Variants of a minibinder against translation initiation factor IF-3

The target is translation initiation factor IF-3 from the Terrabacteria group.

Target sequence: MSSFIFPKFLEVIGINKQKKDEAIVNEAIRAKEMLVITDTGEKLGVISRAKALNEAYDRGMDLVLVSPDANPPVAKMMDYSRFRFEQQKKLKEMKKNQKVTVVQEIQLSPTIEKHDFETKANKAKTILAKGNKVKITLRFYGRMIVHQELGKEVIDRFIESLQEVANIEAQPKMDGRIMFAVVAPKSEKDKEKEKKNIQ

Starting binder: PDWEFIVKLYDENGDLQLTLIIDVEDGKMKIKASEDDVEIRIKKKDGILYARVRYKDFRAKIKVRVDGDSATLTIELLN

Co-folded model of the target and the binder:
């Protein structure tokens, strides 16, 4: 057996596709011709690079290539410093509006033995330490469905074993033949509050 | 606003096994995978975007909820 016991894991990266790291401005524009739009929205038509640069210069504006992939490319006259500030502000706001939650399932049996229970509890603690949620599931097969109290006892004991590192997000409940619960890692505020209560 | 999430799955040895690119635009979700033998089923229910992904023994449920200017990605790893 050549594999090591590492849990499968995910890396998630949120990207706003509409953002560019830099714009092509003034002399950095290589297009020989472009459609130029003034700061007031007036279209000057398709004009040469030299004329476009002079028109922007005469107005005290920057020439910014806003649609480099268009045919012809499109440029707009603007205050580039202000444009960059507004773009950075929008990017910061959009990053603030992205939330990523990873939930990892741990399956229990109503008849789980002590060693397997402890192994899965340690795995759950590792998942929670990474900042991820744990969905605890327990499936009833055959006539075990008439003994739901046994499954409830197992799930409750499992949640209790995690109480130092997790809050209950969803209490144990049935969905068909599956009993499930969800636990989430404690926040830094939760940990700080618990430290004060001990003292 | 347009949203993109890149999800990378690594195996037990730390080797990259799968990359998913999840694009959300105009209430629609598209998922591209780095491998050809990935099963992806996408549906929308009550304004929430769902996907199920299967690749070898990897199974996941993906949920994207867009509320105005915010987006929430939830990934549930199965097994």
């Amino acid at each position: 057996m050549s594999s090591f016991i590492f849990p499968k894991f995910l890396e998630v990266i949120g990207i706003n596709k509409q953002k560019k790291d830099e714009a092509i401005v003034n002399e950095a524009i290589r297009a020989k011709e472009m459609l130029v739009i003034t700061d007031t929205g007036e279209k000057l038509g398709v004009i040469s690079r030299a004329k476009a640069l002079n028109e922007a210069y005469d107005r005290g504006m920057d020439l910014v290539l806003v649609s480099p992939d268009a045919n012809p490319p499109v440029a707009k006259m603007m205050d580039y410093s202000r444009f960059r500030f507004e773009q950075q502000k929008k990017l910061k706001e959009m990053k603030k509006n992205q939330k990523v939650t990873v939930v990892q399932e741990i399956q229990l049996s109503p008849t789980i033995e002590k060693h397997d229970f402890e192994t899965k509890a340690n795995k759950a603690k590792t998942i929670l330490a990474k900042g991820n949620k744990v969905k605890i599931t327990l499936r009833f097969y055959g006539r075990m469905i008439v003994h739901q109290e046994l499954g409830k006892e197992v799930i409750d004991r499992f949640i209790e074993s995690l109480q130092e590192v997790a809050n209950i997000e969803a209490q144990p409940k049935m969905d068909g033949r599956i009993m499930f619960a969800v636990v989430a890692p404690k926040s830094e505020k939760d940990k700080e509050k618990e430290k004060k209560n001990i003292q | 606003p347009d949203w993109e999430f890149i999800v990378k799955l690594y195996d037990e040895n730390g080797d990259l096994q799968l990359t998913l690119i999840i694009d959300v635009e105009d209430g629609k979700m598209k998922i591209k995978a780095s491998e050809d033998d990935v099963e992806i089923r996408i549906k929308k229910k009550d304004g929430i975007l769902y996907a199920r992904v299967r690749y070898k023994d990897f199974r996941a449920k993906i949920k994207v909820r867009v509320d105005g200017d915010s987006a929430t990605l939830t990934i549930e790893l199965l097994n």

All structures and binding effects here are a model's predictions, plausible but unmeasured.

We begin with p.Asp23Asn, which scores below the starting design. Binder Asp23, in strand 2, forms a salt bridge with target Lys17, and with the neutral amide there the binder cannot be placed reliably. The charge probably matters, and the start remains the running best.

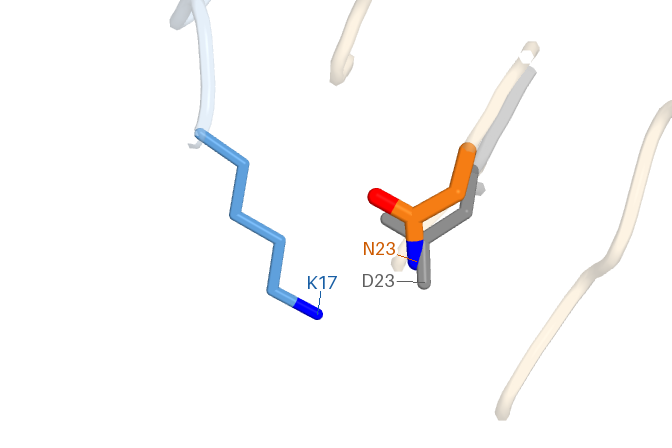
The change p.Asp23Asn near target Lys17, with the old side chain in gray, the new one in orange and the target in blue. Throughout, dashed lines are the polar contacts of just the one model drawn; the discussion ignores those that don't recur across predictions.

With p.Tyr10Leu, computed binding goes down. In binder strand 1, Tyr10 pairs its backbone with target Phe9, rests against that residue and hydrogen-bonds to target Glu11. Leucine yields no trustworthy complex, perhaps because a wholly nonpolar side chain suits this spot poorly. Tyrosine stays.

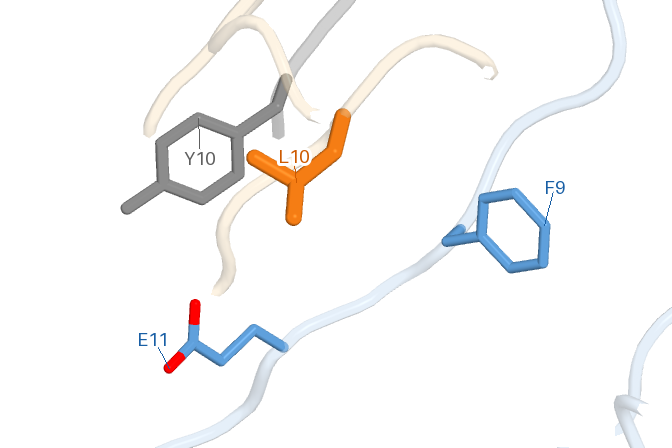
The change p.Tyr10Leu with target Phe9 and Glu11.

The mutant p.Asp69Asn + p.Glu76Arg is predicted to strengthen binding and becomes the running best. The binder shifts, and its loop residue 69 trades a hydrogen bond with target Asn97 for contact with Gln98 and backbone pairing with Lys99. In strand 7, Glu76 lay against target Val103 and formed a salt bridge with Lys135, whereas Arg76 forms one with Glu105 and hydrogen-bonds to Gln107. Since the changes arrive together, we cannot credit either alone.

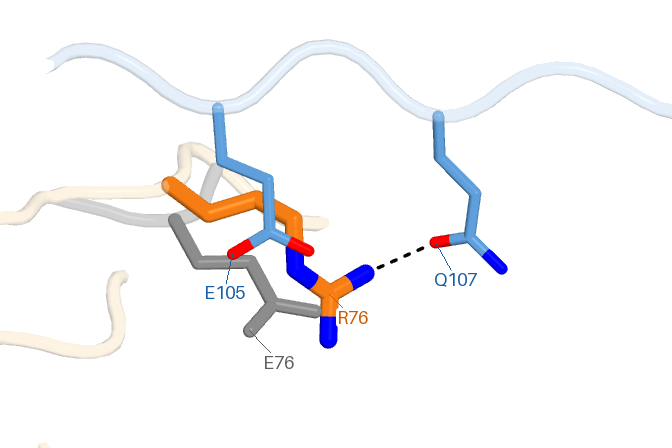
The change p.Glu76Arg with target Glu105 and Gln107, the old binder overlaid on the new pose.

Predicted binding is essentially unchanged by p.Glu4Ile, so glutamate stays. This strand 1 residue loses its salt bridge to target Lys17 but still touches it and keeps its backbone pairing with Ile15. A new salt bridge between binder Asp2 and target Lys19 may compensate.

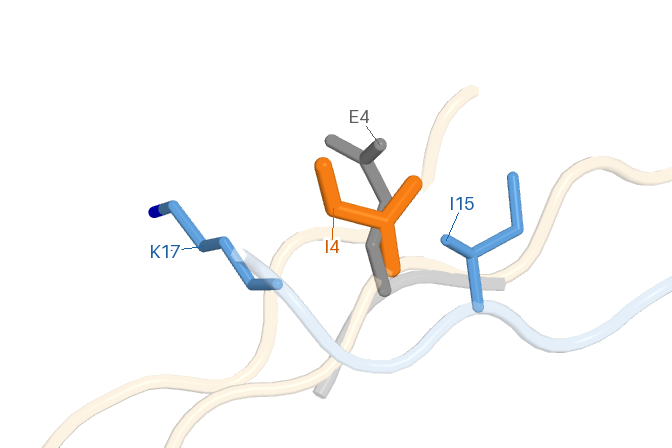
The change p.Glu4Ile with target Ile15 and Lys17.

The mutant p.Asn69Leu scores about level with the running best and is set aside. Leucine preserves the contact with target Gln98 and the backbone bond to Lys99, and also leans on Asn97. The amide side chain therefore seems dispensable.

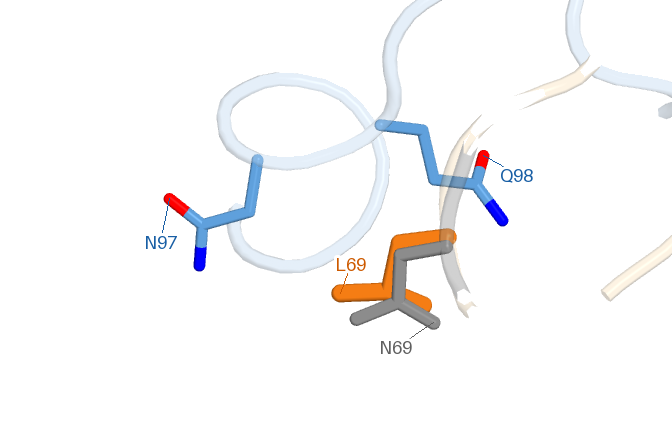
The change p.Asn69Leu with target Asn97 and Gln98.

Next, p.Arg76Tyr is predicted to weaken binding. The links to target Glu105 and Gln107 disappear, tyrosine settles against Val103, and several contacts of the starting arrangement return. This suggests that arginine's reach and positive charge help hold the shifted arrangement, and Arg76 is retained.

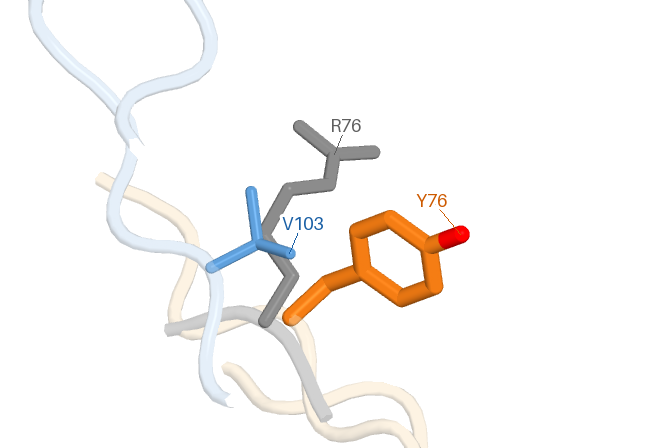
The change p.Arg76Tyr with target Val103, the old binder overlaid on the new pose.

Computed binding goes down sharply with p.Ala71Asn, which is dropped. Binder Ala71, in strand 7, makes backbone hydrogen bonds with target Lys99 and Thr101, and the mutant has no dependable docking. Asparagine is larger, polar and generally a poor strand former, so it may disturb that pairing.

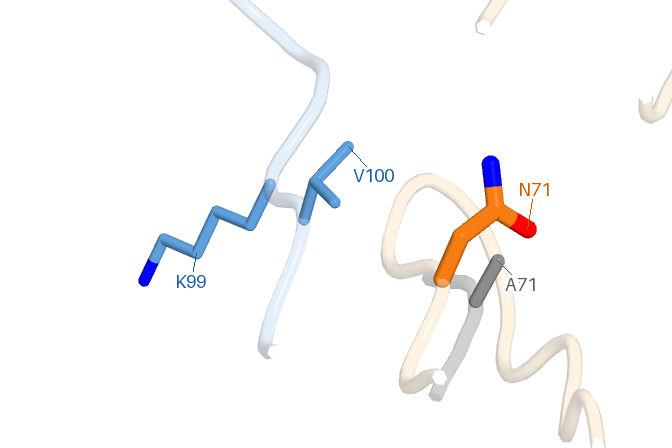
The change p.Ala71Asn with target Lys99 and Val100.

The charge reversal p.Asp11Lys leaves predicted binding about where it was and is not kept. This binder loop residue only grazes target Pro7, Lys8 and Phe9 as aspartate, and just Phe9 as lysine. Such a marginal position apparently accepts either charge.

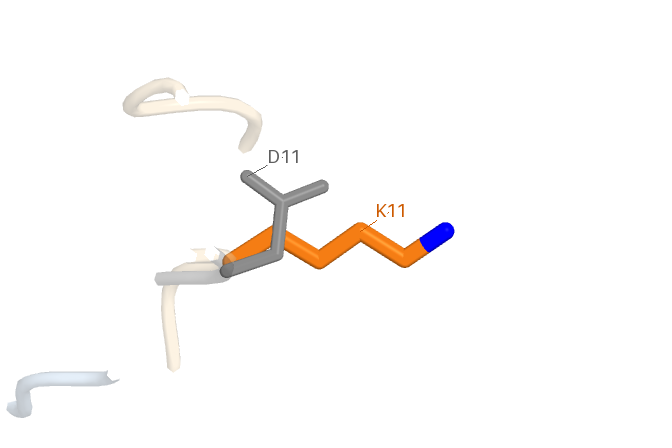
The change p.Asp11Lys, with no target residue near enough to draw.

The mutant p.Asp2Gly scores above the running best and replaces it. At the start of strand 1, glycine gives up aspartate's packing against target Lys17, keeps the backbone pairing with it and adds a backbone hydrogen bond to target Gln98. Next door, binder Trp3 gains contacts with target Asn16 and Val100, although some contacts elsewhere are lost. Glycine's flexibility may let this end of the strand settle better.

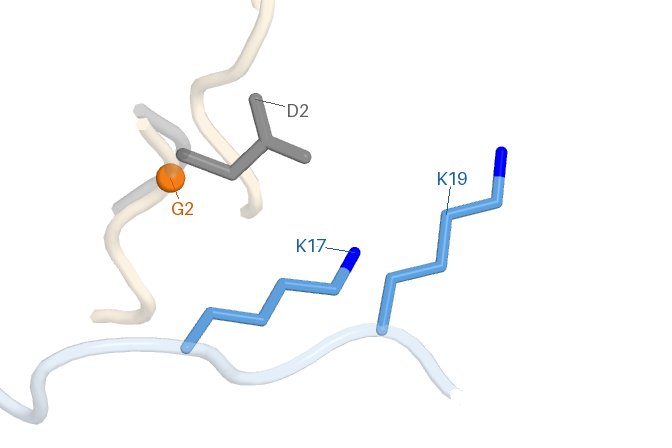
The change p.Asp2Gly with target Lys17 and Lys19.

Together, p.Ala71Glu + p.Arg76Glu are predicted to destabilize the complex severely, and neither is carried forward. Binder Ala71 paired with target Lys99 and Thr101, and Arg76 met target Glu105 and Gln107. Now no credible binding mode emerges. Crowding at 71 and repulsion from target Glu105 would both fit the earlier mutants, but we cannot separate them here.

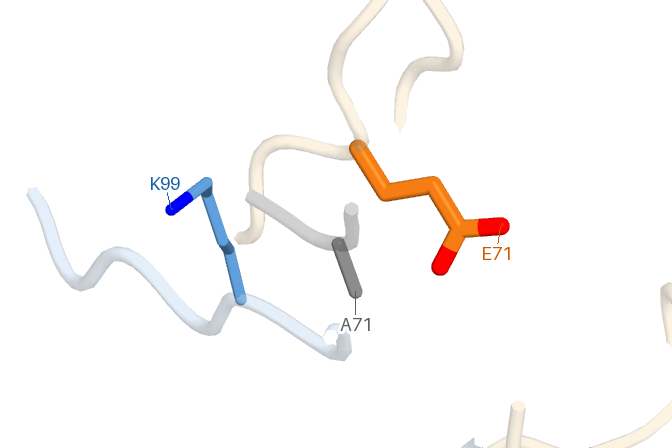
The change p.Ala71Glu with target Lys99, the mutant overlaid on the earlier design's pose.

With p.Phe5Gly, predicted binding is greatly reduced. The ring of binder Phe5 spans two target strands, touching Gly14 on one and Val100 and Val102 on the other. Without it, the binder's placement is uncertain. Glycine likely both empties a hydrophobic site and loosens strand 1, and phenylalanine stays.

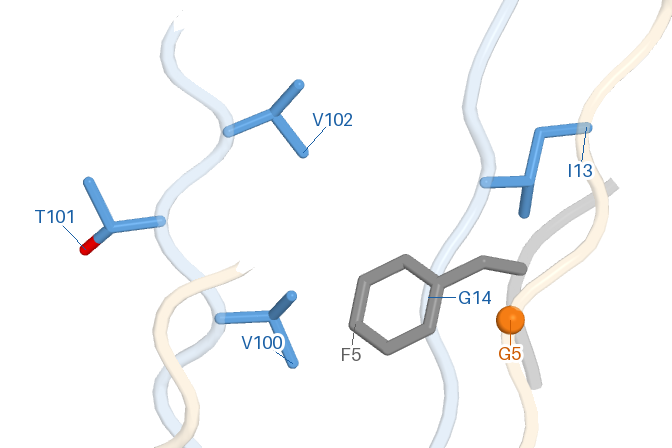
The change p.Phe5Gly with target Ile13, Gly14, Val100, Thr101 and Val102.

Computed binding goes up with p.Leu77Glu, giving a new running best. In strand 7, leucine lay against target Lys8, Phe9 and Leu10. Glutamate keeps only Leu10, while binder Trp3 gains contact with target Gln98. These contacts do not readily explain the gain, though attraction to nearby target lysines is possible.

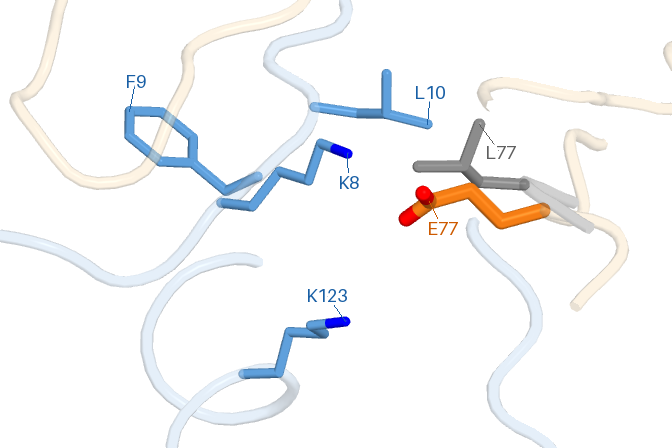
The change p.Leu77Glu with target Lys8, Phe9, Leu10 and Lys123.

The change p.Tyr10Gln makes little difference to computed binding, so the running best stands. Backbone pairing with target Phe9 survives, while the ring's packing and the hydrogen bond to target Glu11 go. Neither seems essential here. Glutamine's polarity may be why it is tolerated where leucine was not, although leucine was tried in an earlier design.

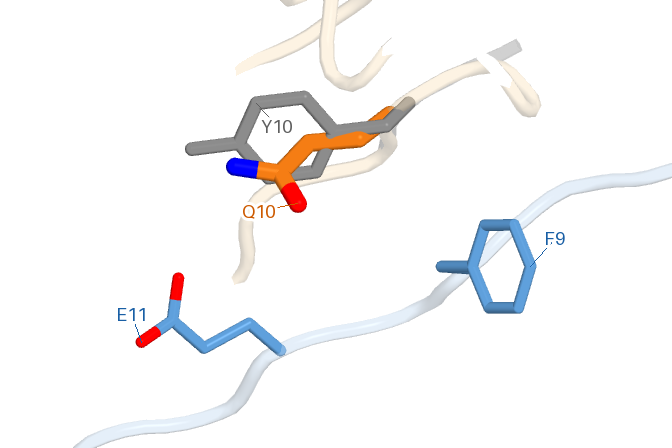
The change p.Tyr10Gln with target Phe9 and Glu11.

The mutant p.Leu9Asp is predicted to stabilize the complex and takes over as the running best. Like leucine, this strand 1 aspartate touches target Leu10, but it adds a salt bridge to target Lys8. Elsewhere, binder Val7 meets target Leu10, and binder Asp26 pairs with target Lys19. Better charge matching is a likely reason for the gain.

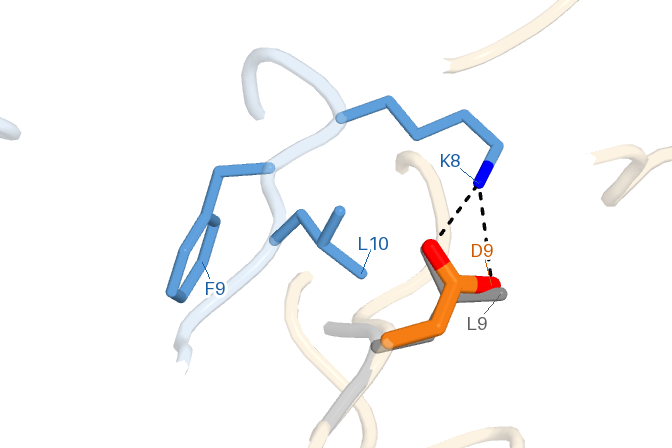
The change p.Leu9Asp with target Lys8, Phe9 and Leu10.

Predicted binding is reduced by p.Ile75Ala, and isoleucine stays. Alanine maintains strand 7's backbone bonds with target Val103 and Glu105, but no longer reaches target Leu10 and Gln104. Backbone pairing here seems to need the support of a sizeable hydrophobic side chain.

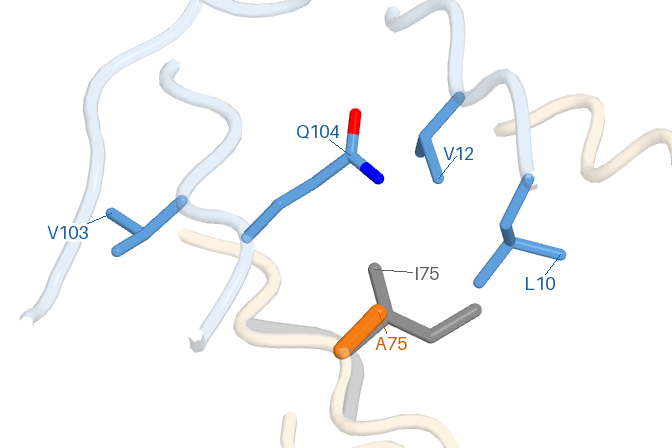
The change p.Ile75Ala with target Leu10, Val12, Val103 and Gln104.

The pair p.Asp23Ala + p.Thr72Ser scores below the running best and is discarded. Binder residue 23 loses its salt bridge with target Lys17, and the bridges from binder Glu25 and Asp26 to target Lys19 also go. In strand 7, Thr72 rested on target Thr101, whereas serine only brushes Thr101 and Val103. The result agrees with the earlier loss of charge at 23, but either change could contribute.

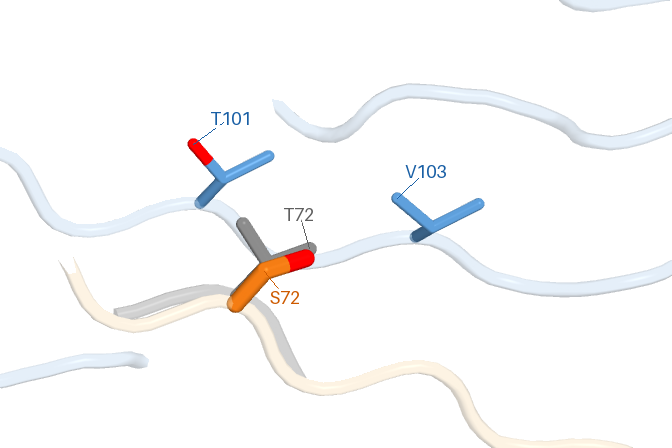
The change p.Thr72Ser with target Thr101 and Val103.

The mutant p.Leu73Tyr scores far below the running best and is not adopted. This strand 7 residue keeps its backbone bonds to target Thr101 and Val103 and adds contact with Val102, while binder Asp26 and Asn69 lose links to target Lys19 and Met94, respectively. The contacts hardly explain so large a drop, though the bulky, hydroxyl-bearing ring may fit poorly.

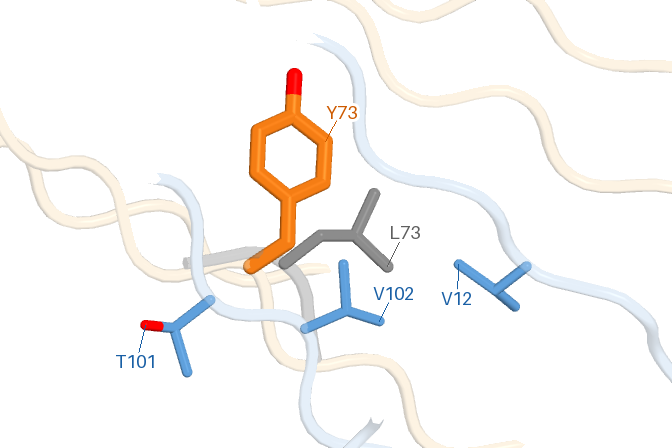
The change p.Leu73Tyr with target Val12, Thr101 and Val102.

The best design overall carries p.Asp2Gly + p.Leu9Asp + p.Asp69Asn + p.Glu76Arg + p.Leu77Glu. It scores far above the start, and its interface is predicted with confidence.

Final binder: PGWEFIVKDYDENGDLQLTLIIDVEDGKMKIKASEDDVEIRIKKKDGILYARVRYKDFRAKIKVRVDGNSATLTIRELN

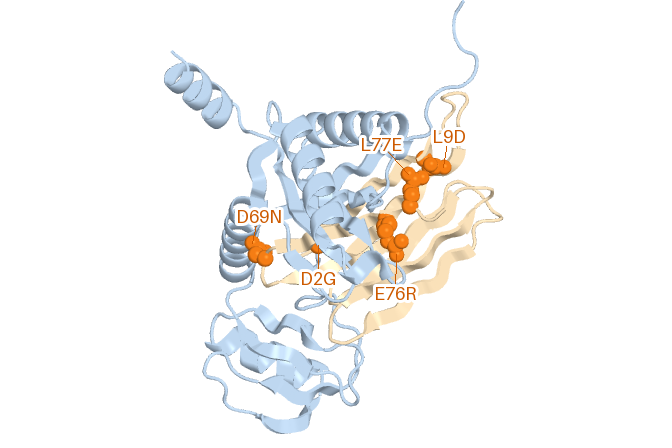
The final complex, with the target in pale blue, the binder in pale orange and side chains that differ from the start as orange spheres.

So what does this target want? The predictions favor two binder strands that pair backbone to backbone with it, strand 1 along target Phe9 to Lys17 and strand 7 along target Lys99 to Glu105. On those strands they favor hydrophobic bulk at Phe5 and Ile75, each touching both target strands, along with a small alanine at 71, leucine at 73 and glycine at 2.

Around that core, they favor complementary charges. In the final model, binder Asp9 and Glu77 both pair with target Lys8, binder Asp23 with target Lys17, and binder Arg76 with target Glu105. Binder positions 4, 11 and 69 show some latitude, and position 10 accepts tyrosine or glutamine. The predictions argue against leucine at 10, neutralizing Asp23, trimming Phe5 or Ile75, replacing Arg76 with tyrosine or an acid, and putting larger polar side chains at 71 or 73.